The target, phospholipase A2 from Adineta steineri (possibly a single domain of it): MILSGMGNPLGYNGYGCWCGKGNRGDLVVDETDRCCQIHDRCWEAVEINHGCDPFWRIYDYKTLANHTIQCTDPIKTCDYHSCQCDKAAVECFARHRNTSYDSDFDNWKGLCTTATRSPENDPETCPPVWDASEKYTSGSLVSIHGIVYQSLYTSSPGQNPLNNLATSHYHGIMATWKKLNECRRTI

The starting design, a 69-residue minibinder: DRRSFGFGVSFVRLLFKEFIDENLEGPSVDDLREFEEFLIEQSRRADERGQEVYREMIREIRAVLKKKS

Structure prediction before any mutation:
Amino acid sequence: MILSGMGNPLGYNGYGCWCGKGNRGDLVVDETDRCCQIHDRCWEAVEINHGCDPFWRIYDYKTLANHTIQCTDPIKTCDYHSCQCDKAAVECFARHRNTSYDSDFDNWKGLCTTATRSPENDPETCPPVWDASEKYTSGSLVSIHGIVYQSLYTSSPGQNPLNNLATSHYHGIMATWKKLNECRRTI
Amino acid sequence: DRRSFGFGVSFVRLLFKEFIDENLEGPSVDDLREFEEFLIEQSRRADERGQEVYREMIREIRAVLKKKS
């Protein structure tokens, strides 16, 4: 278990919909963002079960020879369980750094709610792959290489999401598509 | 207000130790300066115990930066 793949920790501050400031909605944009959702739920459970605010706890731990984190407070304490939550998040970040971390989601200002999605458009299910011969009405969902895009306007045949993309850092050019989230499951 | 992702005092300490300790090439000067600025800001919002944790991390960053200069 190695934290060495994580990179600069501040790259997780304000990432996606769940990392950093909370309550931006229920959408999980990728597996890195899911690490933060799970962490938020873990802290919530600590508050409920142990009556403390993990944000302010100063817990004890040690790093083992294989870079594994061992929480060393008594197992029935808030500090132990706060540490367990944080340990799990760091391990989760390391597992997904090379496959799921996308700097486009850092300081994400895009969509974080699923309220506009149909029941069949859960975040993990990929919409149909973008088809260059298809016309898409505004709000249509497509996927390319496991990434979901939503049309902002009517998209003519050939208007590839990758070449017509709005981003949170993008100004001055009208874009037809915006990036939403990772997906895994077809069908 | 700070529960999302959990940039709490101990979590920052955990991430920081791994960031500083786990490198063949080390963090860049720019990354270290950015993290120092973050710690200073977090320290302003913390109680006395949290401030001590942040100050220790800031001292460590400054020592590493001195070595890189």
């Amino acid at each position: 278990m190695i934290l060495s793949g994580m990179g600069n920790p501040l790259g997780y501050n304000g990432y996606g919909c769940w990392c950093g400031k909370g309550n931006r909605g229920d959408l999980v944009v990728d597996e890195t963002d899911r690490c933060c959702q799970i962490h938020d739920r873990c802290w919530e459970a600590v508050e409920i079960n142990h009556g403390c605010d993990p944000f302010w706890r100063i817990y004890d731990y040690k790093t083992l020879a294989n870079h594994t984190i061992q929480c060393t407070d008594p197992i029935k304490t808030c500090d132990y369980h706060s540490c367990q939550c944080d340990k799990a998040a760091v391990e989760c970040f390391a597992r997904h750094r090379n496959t799921s971390y996308d700097s486009d989601f850092d300081n994400w200002k895009g969509l974080c709610t699923t309220a506009t999605r149909s029941p069949e458009n859960d975040p993990e299910t990929c919409p149909p792959v973008w088809d260059a011969s298809e016309k898409y009405t505004s709000g249509s969902l497509v996927s390319i290489h496991g990434i979901v895009y939503q049309s902002l306007y009517t998209s003519s045949p050939g208007q590839n999401p990758l070449n017509n993309l709005a981003t949170s850092h993008y100004h001055g050019i009208m874009a037809t598509w915006k990036k939403l989230n990772e997906c895994r499951r077809t069908i | 207000d700070r529960r999302s992702f959990g940039f709490g005092v101990s979590f920052v300490r955990l991430l920081f130790k791994e960031f500083i300790d786990e490198n063949l090439e080390g963090p860049s000067v720019d990354d270290l300066r950015e993290f120092e600025e973050f710690l200073i800001e977090q320290s302003r919002r913390a109680d006395e115990r949290g401030q001590e944790v942040y100050r220790e991390m800031i001292r460590e960053i400054r020592a590493v930066l001195k070595k890189k200069s």

The binder's opening loop lay against target G20, G22, W43 and F55. Its first helix ran past target Y59, Y61, I69, D86 and V90, and its second covered target N8, P9 and L10. All structures and binding changes here were computed, not measured. Each variant carried swaps in the best binder so far, the current lead, and these were kept only if it took over that role.

The first variant combined R3→Y, S4→L and R13→F. Binder R3 had rested on target W43, while S4 had hydrogen-bonded to the target backbone at G20 and G22, and R13 at Y59. With these swaps in place, predicted binding fell sharply. No reliable pose emerged, perhaps because leucine and phenylalanine side chains cannot form those hydrogen bonds.

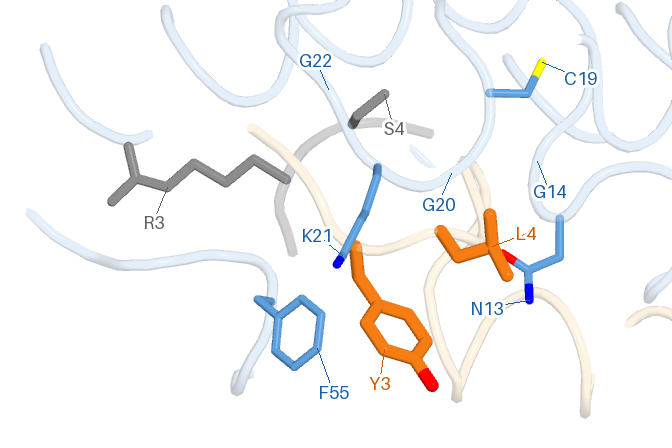
S4→L and R3→Y overlaid on the earlier pose near target G20, G22 and F55, with old side chains gray, new ones orange and target residues blue. The close-ups each come from a single predicted structure, whose polar contacts are dashed; a bond that most other predictions lack is treated as absent in the text.

Next came R2→K and R3→K, where the arginines had touched target F55 and W43, and L14→H, where leucine had nestled among target Y61, I69, D86 and V90. Once these were introduced, the design became a weaker binder in the model. The lysines made little contact, and the histidine hydrogen-bonded to target Y59 but left V90, possibly a poor trade in a largely nonpolar pocket.

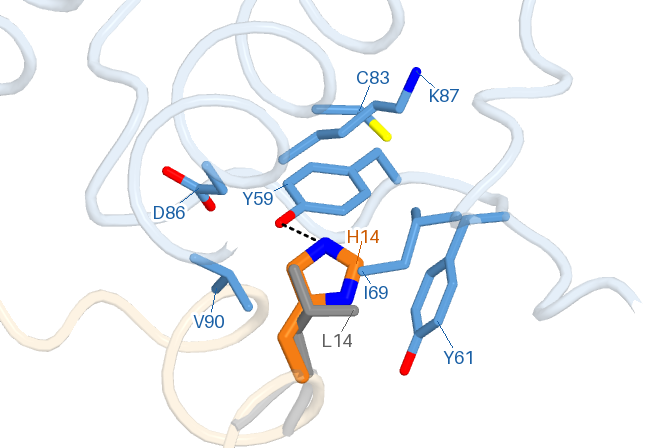
L14→H among target Y59, Y61, I69 and V90.

K17→L and R49→L altered residues that had only grazed the target, while F35→I replaced a ring lying on target P9 and L10. The prediction was that these swaps weakened binding. Isoleucine retained only target L10, suggesting that the broader ring covered this patch better.

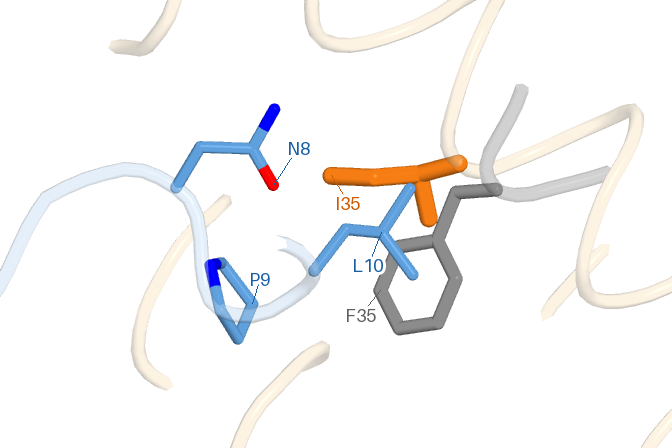
F35→I beside target N8, P9 and L10.

R13→A, L14→R and D31→E changed the side chains that had met the target's Y59 backbone, its I69 and V90 pocket, and its N8, respectively. With them in place, modelled binding dropped steeply. The glutamate hydrogen-bonded to target N8, but the alanine held nothing and the arginine merely brushed target Y61. A long, charged side chain probably could not settle where leucine had.

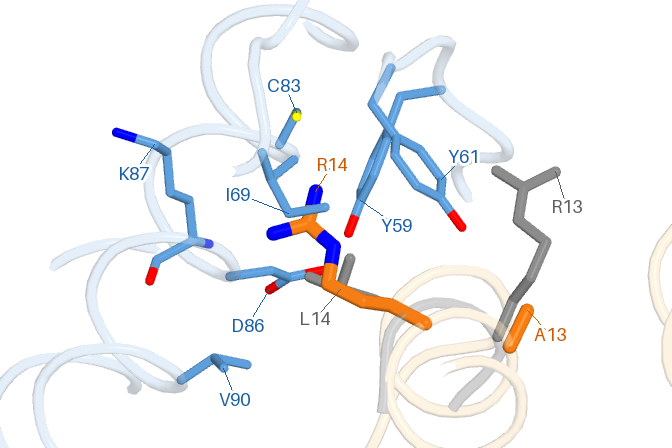
L14→R and R13→A near target Y59, Y61, I69 and V90.

Another variant joined S10→D with R2→Q and F38→E. The serine had hydrogen-bonded to the target backbone at R57 and Y59, and the others had touched target F55 and L10. Once so altered, the design was expected to bind far more weakly. It could not be placed with confidence. Aspartate normally cannot donate a hydrogen bond as serine does, and glutamate is a poor partner for leucine, so either may have contributed.

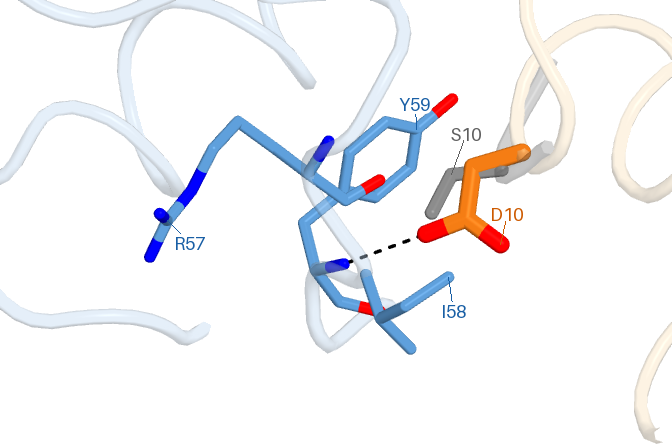
S10→D beside target R57, I58 and Y59.

S4→Y replaced the serine bonded to target G20 and G22, while P27→Y and E37→Q changed residues with no lasting target contact. The model's estimate was that binding strengthened, and this variant became the current lead. Binder Y4 lay against target W43, E44 and E47 and hydrogen-bonded to E47, binder Y27 reached target P9, and the glutamine stayed clear. The added aromatic surface plausibly helped, though neither tyrosine was tested alone.

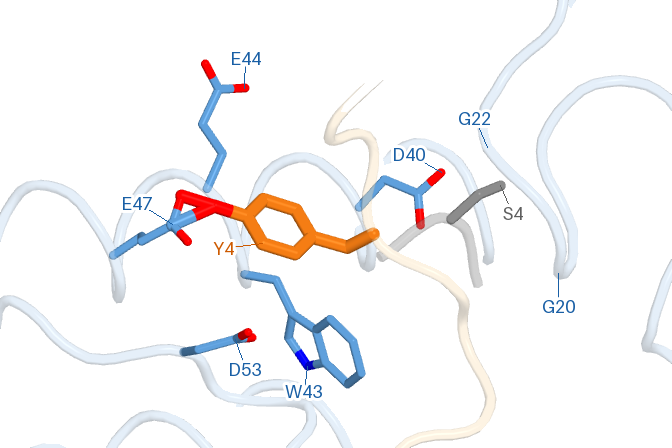
S4→Y near target G20, G22, W43 and E47.

In this lead, binder F5 touched target K21 and F55, binder L14 filled its pocket, and binder E22 met target M1. With F5→D, L14→V and E22→S in place, predicted binding stayed about level, and the lead was unchanged. The aspartate bonded to the target's G22 backbone, and the serine made scant contact. Valine sat against target Y59, Y61, I69 and V90, suggesting that the pocket accepted a smaller nonpolar residue.

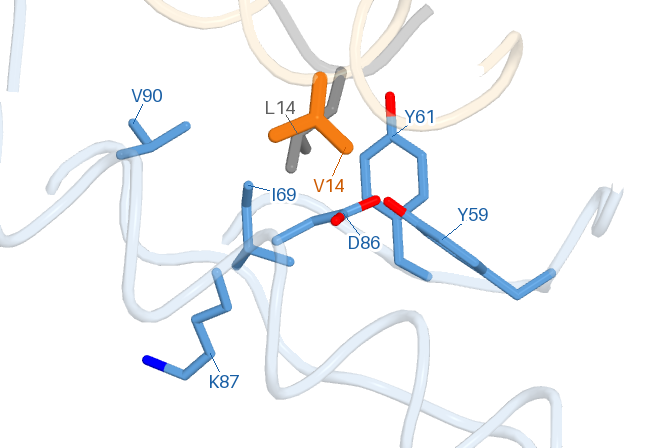
L14→V among target Y59, Y61, I69 and V90.

F5→A removed the same ring, alongside G6→N, where glycine had skimmed target G20, H39 and W43, and I20→F, where isoleucine had touched target L3 and P9. Once these were introduced, the design became a tighter binder by computation, and all three were carried into the current lead. Binder A5 tucked against target C36 and H39, its backbone hydrogen-bonding to target G20 and D40. Binder N6 met target G20 and F55, while binder F20 hardly reached the target. A small residue may have let the loop sit deeper, although its share of the gain was not isolated.

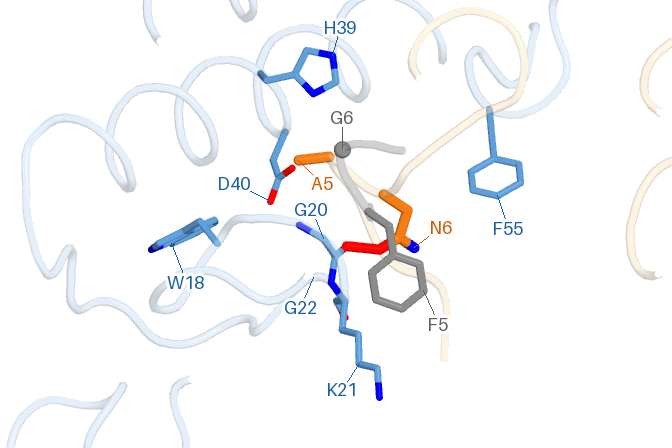
F5→A and G6→N near target G20, H39, D40 and F55, with the old binder overlaid on the new pose.

L15→F, F19→M and Q42→S followed. The leucine had touched target P9 and F93, the phenylalanine had spread across target L3, M6 through P9, and Y12, and the glutamine had no steady partner. The forecast was that these swaps weakened binding. The new ring met target P9 and Y12, but methionine kept only P9, so the loss of broad aromatic cover was a likely cost.

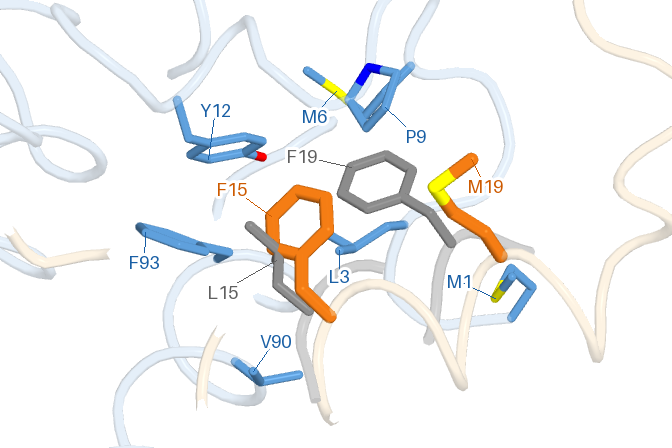
F19→M and L15→F near target L3, M6, P9, Y12 and F93.

L15→F and F19→M were then combined with F11→L, replacing a ring seated among target H39, D86, A89 and F93. With this set in place, computed binding fell far below that of the current lead. Binder F15 made broad contact, but M19 scarcely reached the target and L11 held only target D86. Given the preceding variant's milder loss, the large ring at position 11 appeared important.

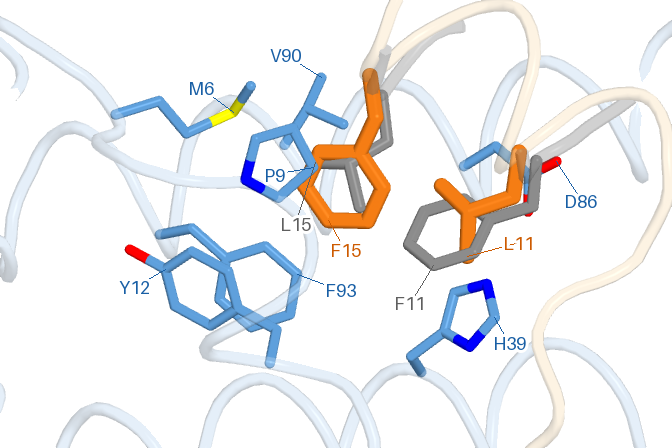
F11→L and L15→F near target P9, H39, D86 and F93.

R3→H changed a residue by then free of steady contact, A5→S the alanine against target C36 and H39, and F7→L a ring on target Y12 and N13. Once these were made, the design was predicted to be a weaker binder. The histidine and serine made only glancing contacts, and leucine met target N13 and G20. Losing the backbone bonds at position 5, or the ring against target Y12, could have been responsible.

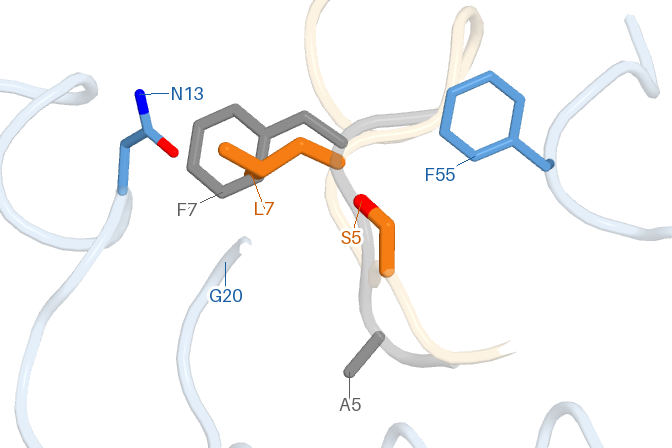
A5→S and F7→L near target N13, G20 and F55, with the old binder overlaid on the new pose.

K17→F and D31→N altered residues at the fringe of target Y61 and N8, while E34→D shortened a side chain that had bonded to target N8 and leaned on L10. The expectation from the model was weaker binding. The phenylalanine found no partner, and the asparagine gained a bond to target N8. The aspartate barely reached the target, so glutamate's extra length may have mattered.

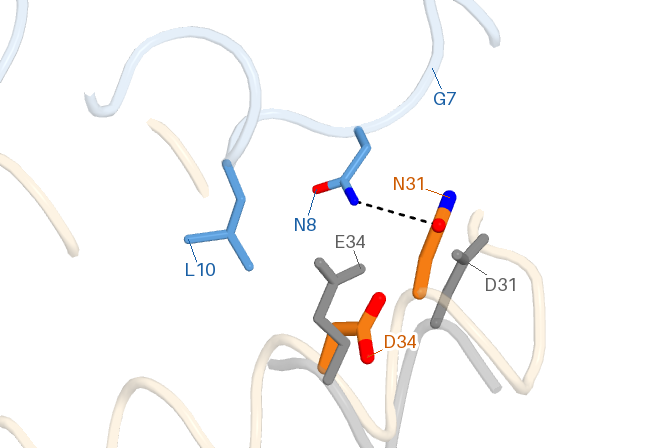
E34→D and D31→N beside target G7, N8 and L10.

A5→F restored the original ring in place of the tucked alanine. It came with E18→W, where glutamate had touched target L3, S4, I69 and V90, and Y27→T, where tyrosine had bonded to target G7. With all three in place, modelled binding held roughly steady, and the swaps were not kept. The phenylalanine touched only target F55 and threonine grazed G7, but tryptophan spread over target Y12, V90, F93, A94 and R97, perhaps offsetting those losses.

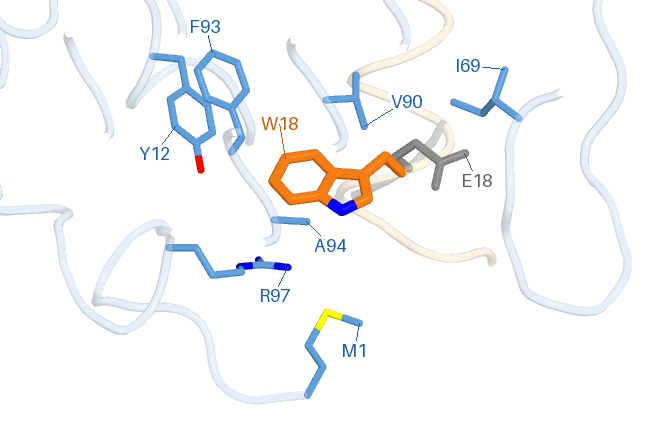
E18→W among target Y12, V90, F93, A94 and R97.

Y4→W replaced a tyrosine that in this lead lay on target R24 and D40. A5→L and L15→F enlarged residues facing target H39 and F93, respectively. Once they were introduced, the design became a much weaker binder in the prediction. Tryptophan touched only target G22, and leucine lay on target K21 and F55 without alanine's backbone bonds. Binder F15 still met target F93, but binder F11 lost it and A89, hinting that added bulk disturbed both loop and helix.

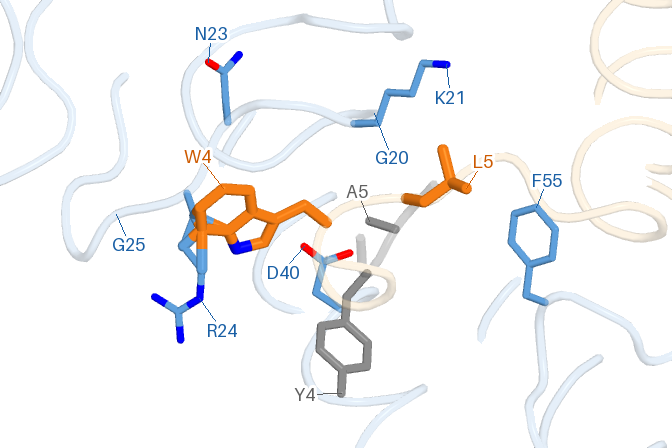
Y4→W and A5→L near target K21, R24, D40 and F55.

F11→L and L14→E changed the neighbours of target D86, while F35→I replaced the ring over target N8, P9 and L10. The model's verdict was that these greatly weakened binding. Leucine again held only target D86, and isoleucine again lost P9. The glutamate bonded to target Y59 but brought its negative charge close to D86, probably adding repulsion to the lost packing.

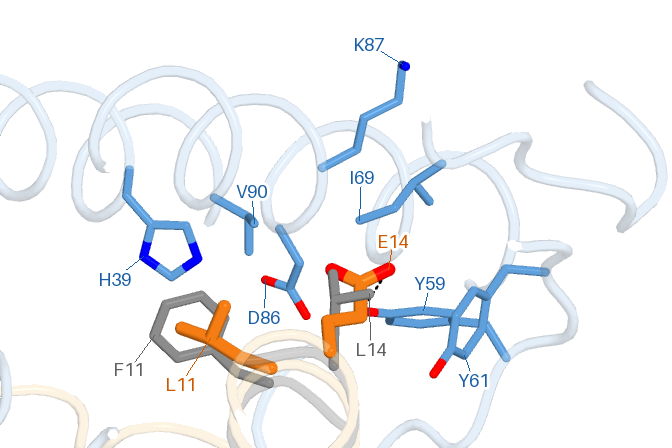
L14→E and F11→L near target H39, Y59, D86 and V90.

R2→Q replaced an arginine that now formed salt bridges with target E47 and D53. F16→A trimmed a ring on target P9 and L10, and A46→R enlarged a residue at the edge of target W56. With these in place, predicted binding fell markedly. The new arginine reached target F55, but neither glutamine nor alanine kept a steady contact. Lost charge pairing and lost nonpolar cover were both plausible causes.

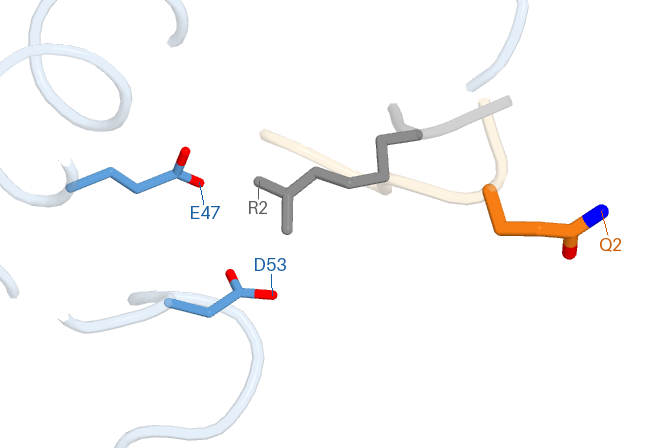
R2→Q beside target E47 and D53.

F7→W, F16→L and F35→Y changed three phenylalanines, the first on target Y12 and N13 and the others around target P9 and L10. Once they were introduced, the design was computed to be a far weaker binder. Tryptophan and tyrosine kept their partners and added contacts, while leucine lost target L10. These local changes hardly explained so large a fall, though lost backbone bonds from binder A5 and V9 to target G20 and F55 suggested a displaced loop.

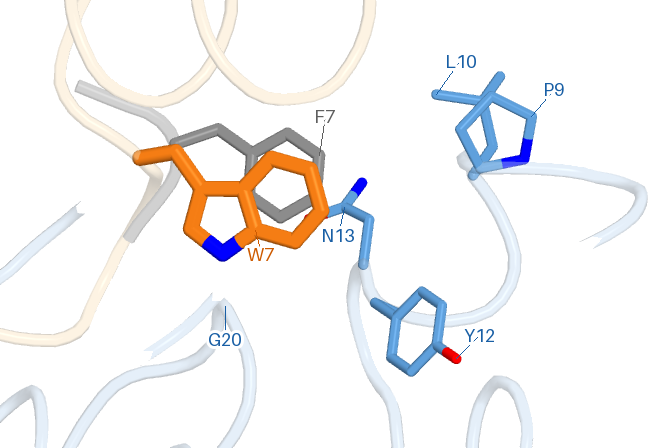
F7→W near target Y12, N13 and G20.

The best design carried S4→Y, F5→A, G6→N, I20→F, P27→Y and E37→Q. Its interface was modelled with confidence, and it was predicted to bind far better than the start.

Its sequence: DRRYANFGVSFVRLLFKEFFDENLEGYSVDDLREFEQFLIEQSRRADERGQEVYREMIREIRAVLKKKS

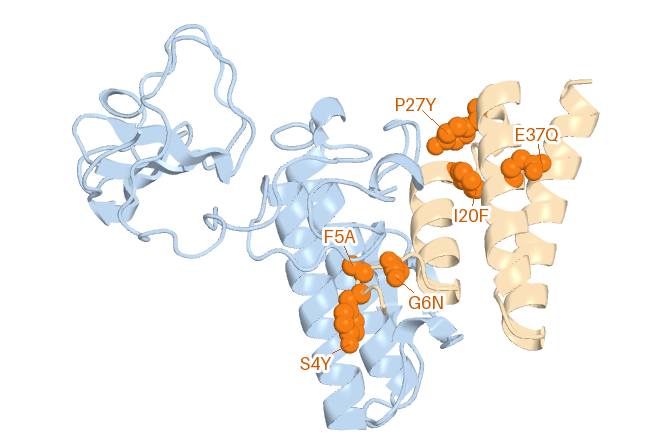
The final complex, with the target pale blue, the binder pale orange and side chains that differ from the start as orange spheres.

Because swaps came in groups, the preferences at single positions remained inferences. The predictions favored a nonpolar face on the first helix: binder F11 against target H39, A89 and F93, leucine or valine at position 14 against target Y61, I69 and V90, and leucine at position 15. They also favored the rings of binder F16, F19 and F35 around target P9, with binder E34 reaching target N8. The hydrogen bonds from binder S10 and R13 to the target backbone appeared worth preserving.

In the binder's opening loop, the favored arrangement had arginine at position 2 facing target E47 and D53, tyrosine at 4, alanine and asparagine at 5 and 6 lying close to target G20, and phenylalanine at 7. The predictions went against variants that put polar or charged residues at position 14, shrank the helices' contacting rings, or placed tryptophan in the loop. A new hydrogen bond was generally not enough to make up for lost nonpolar packing.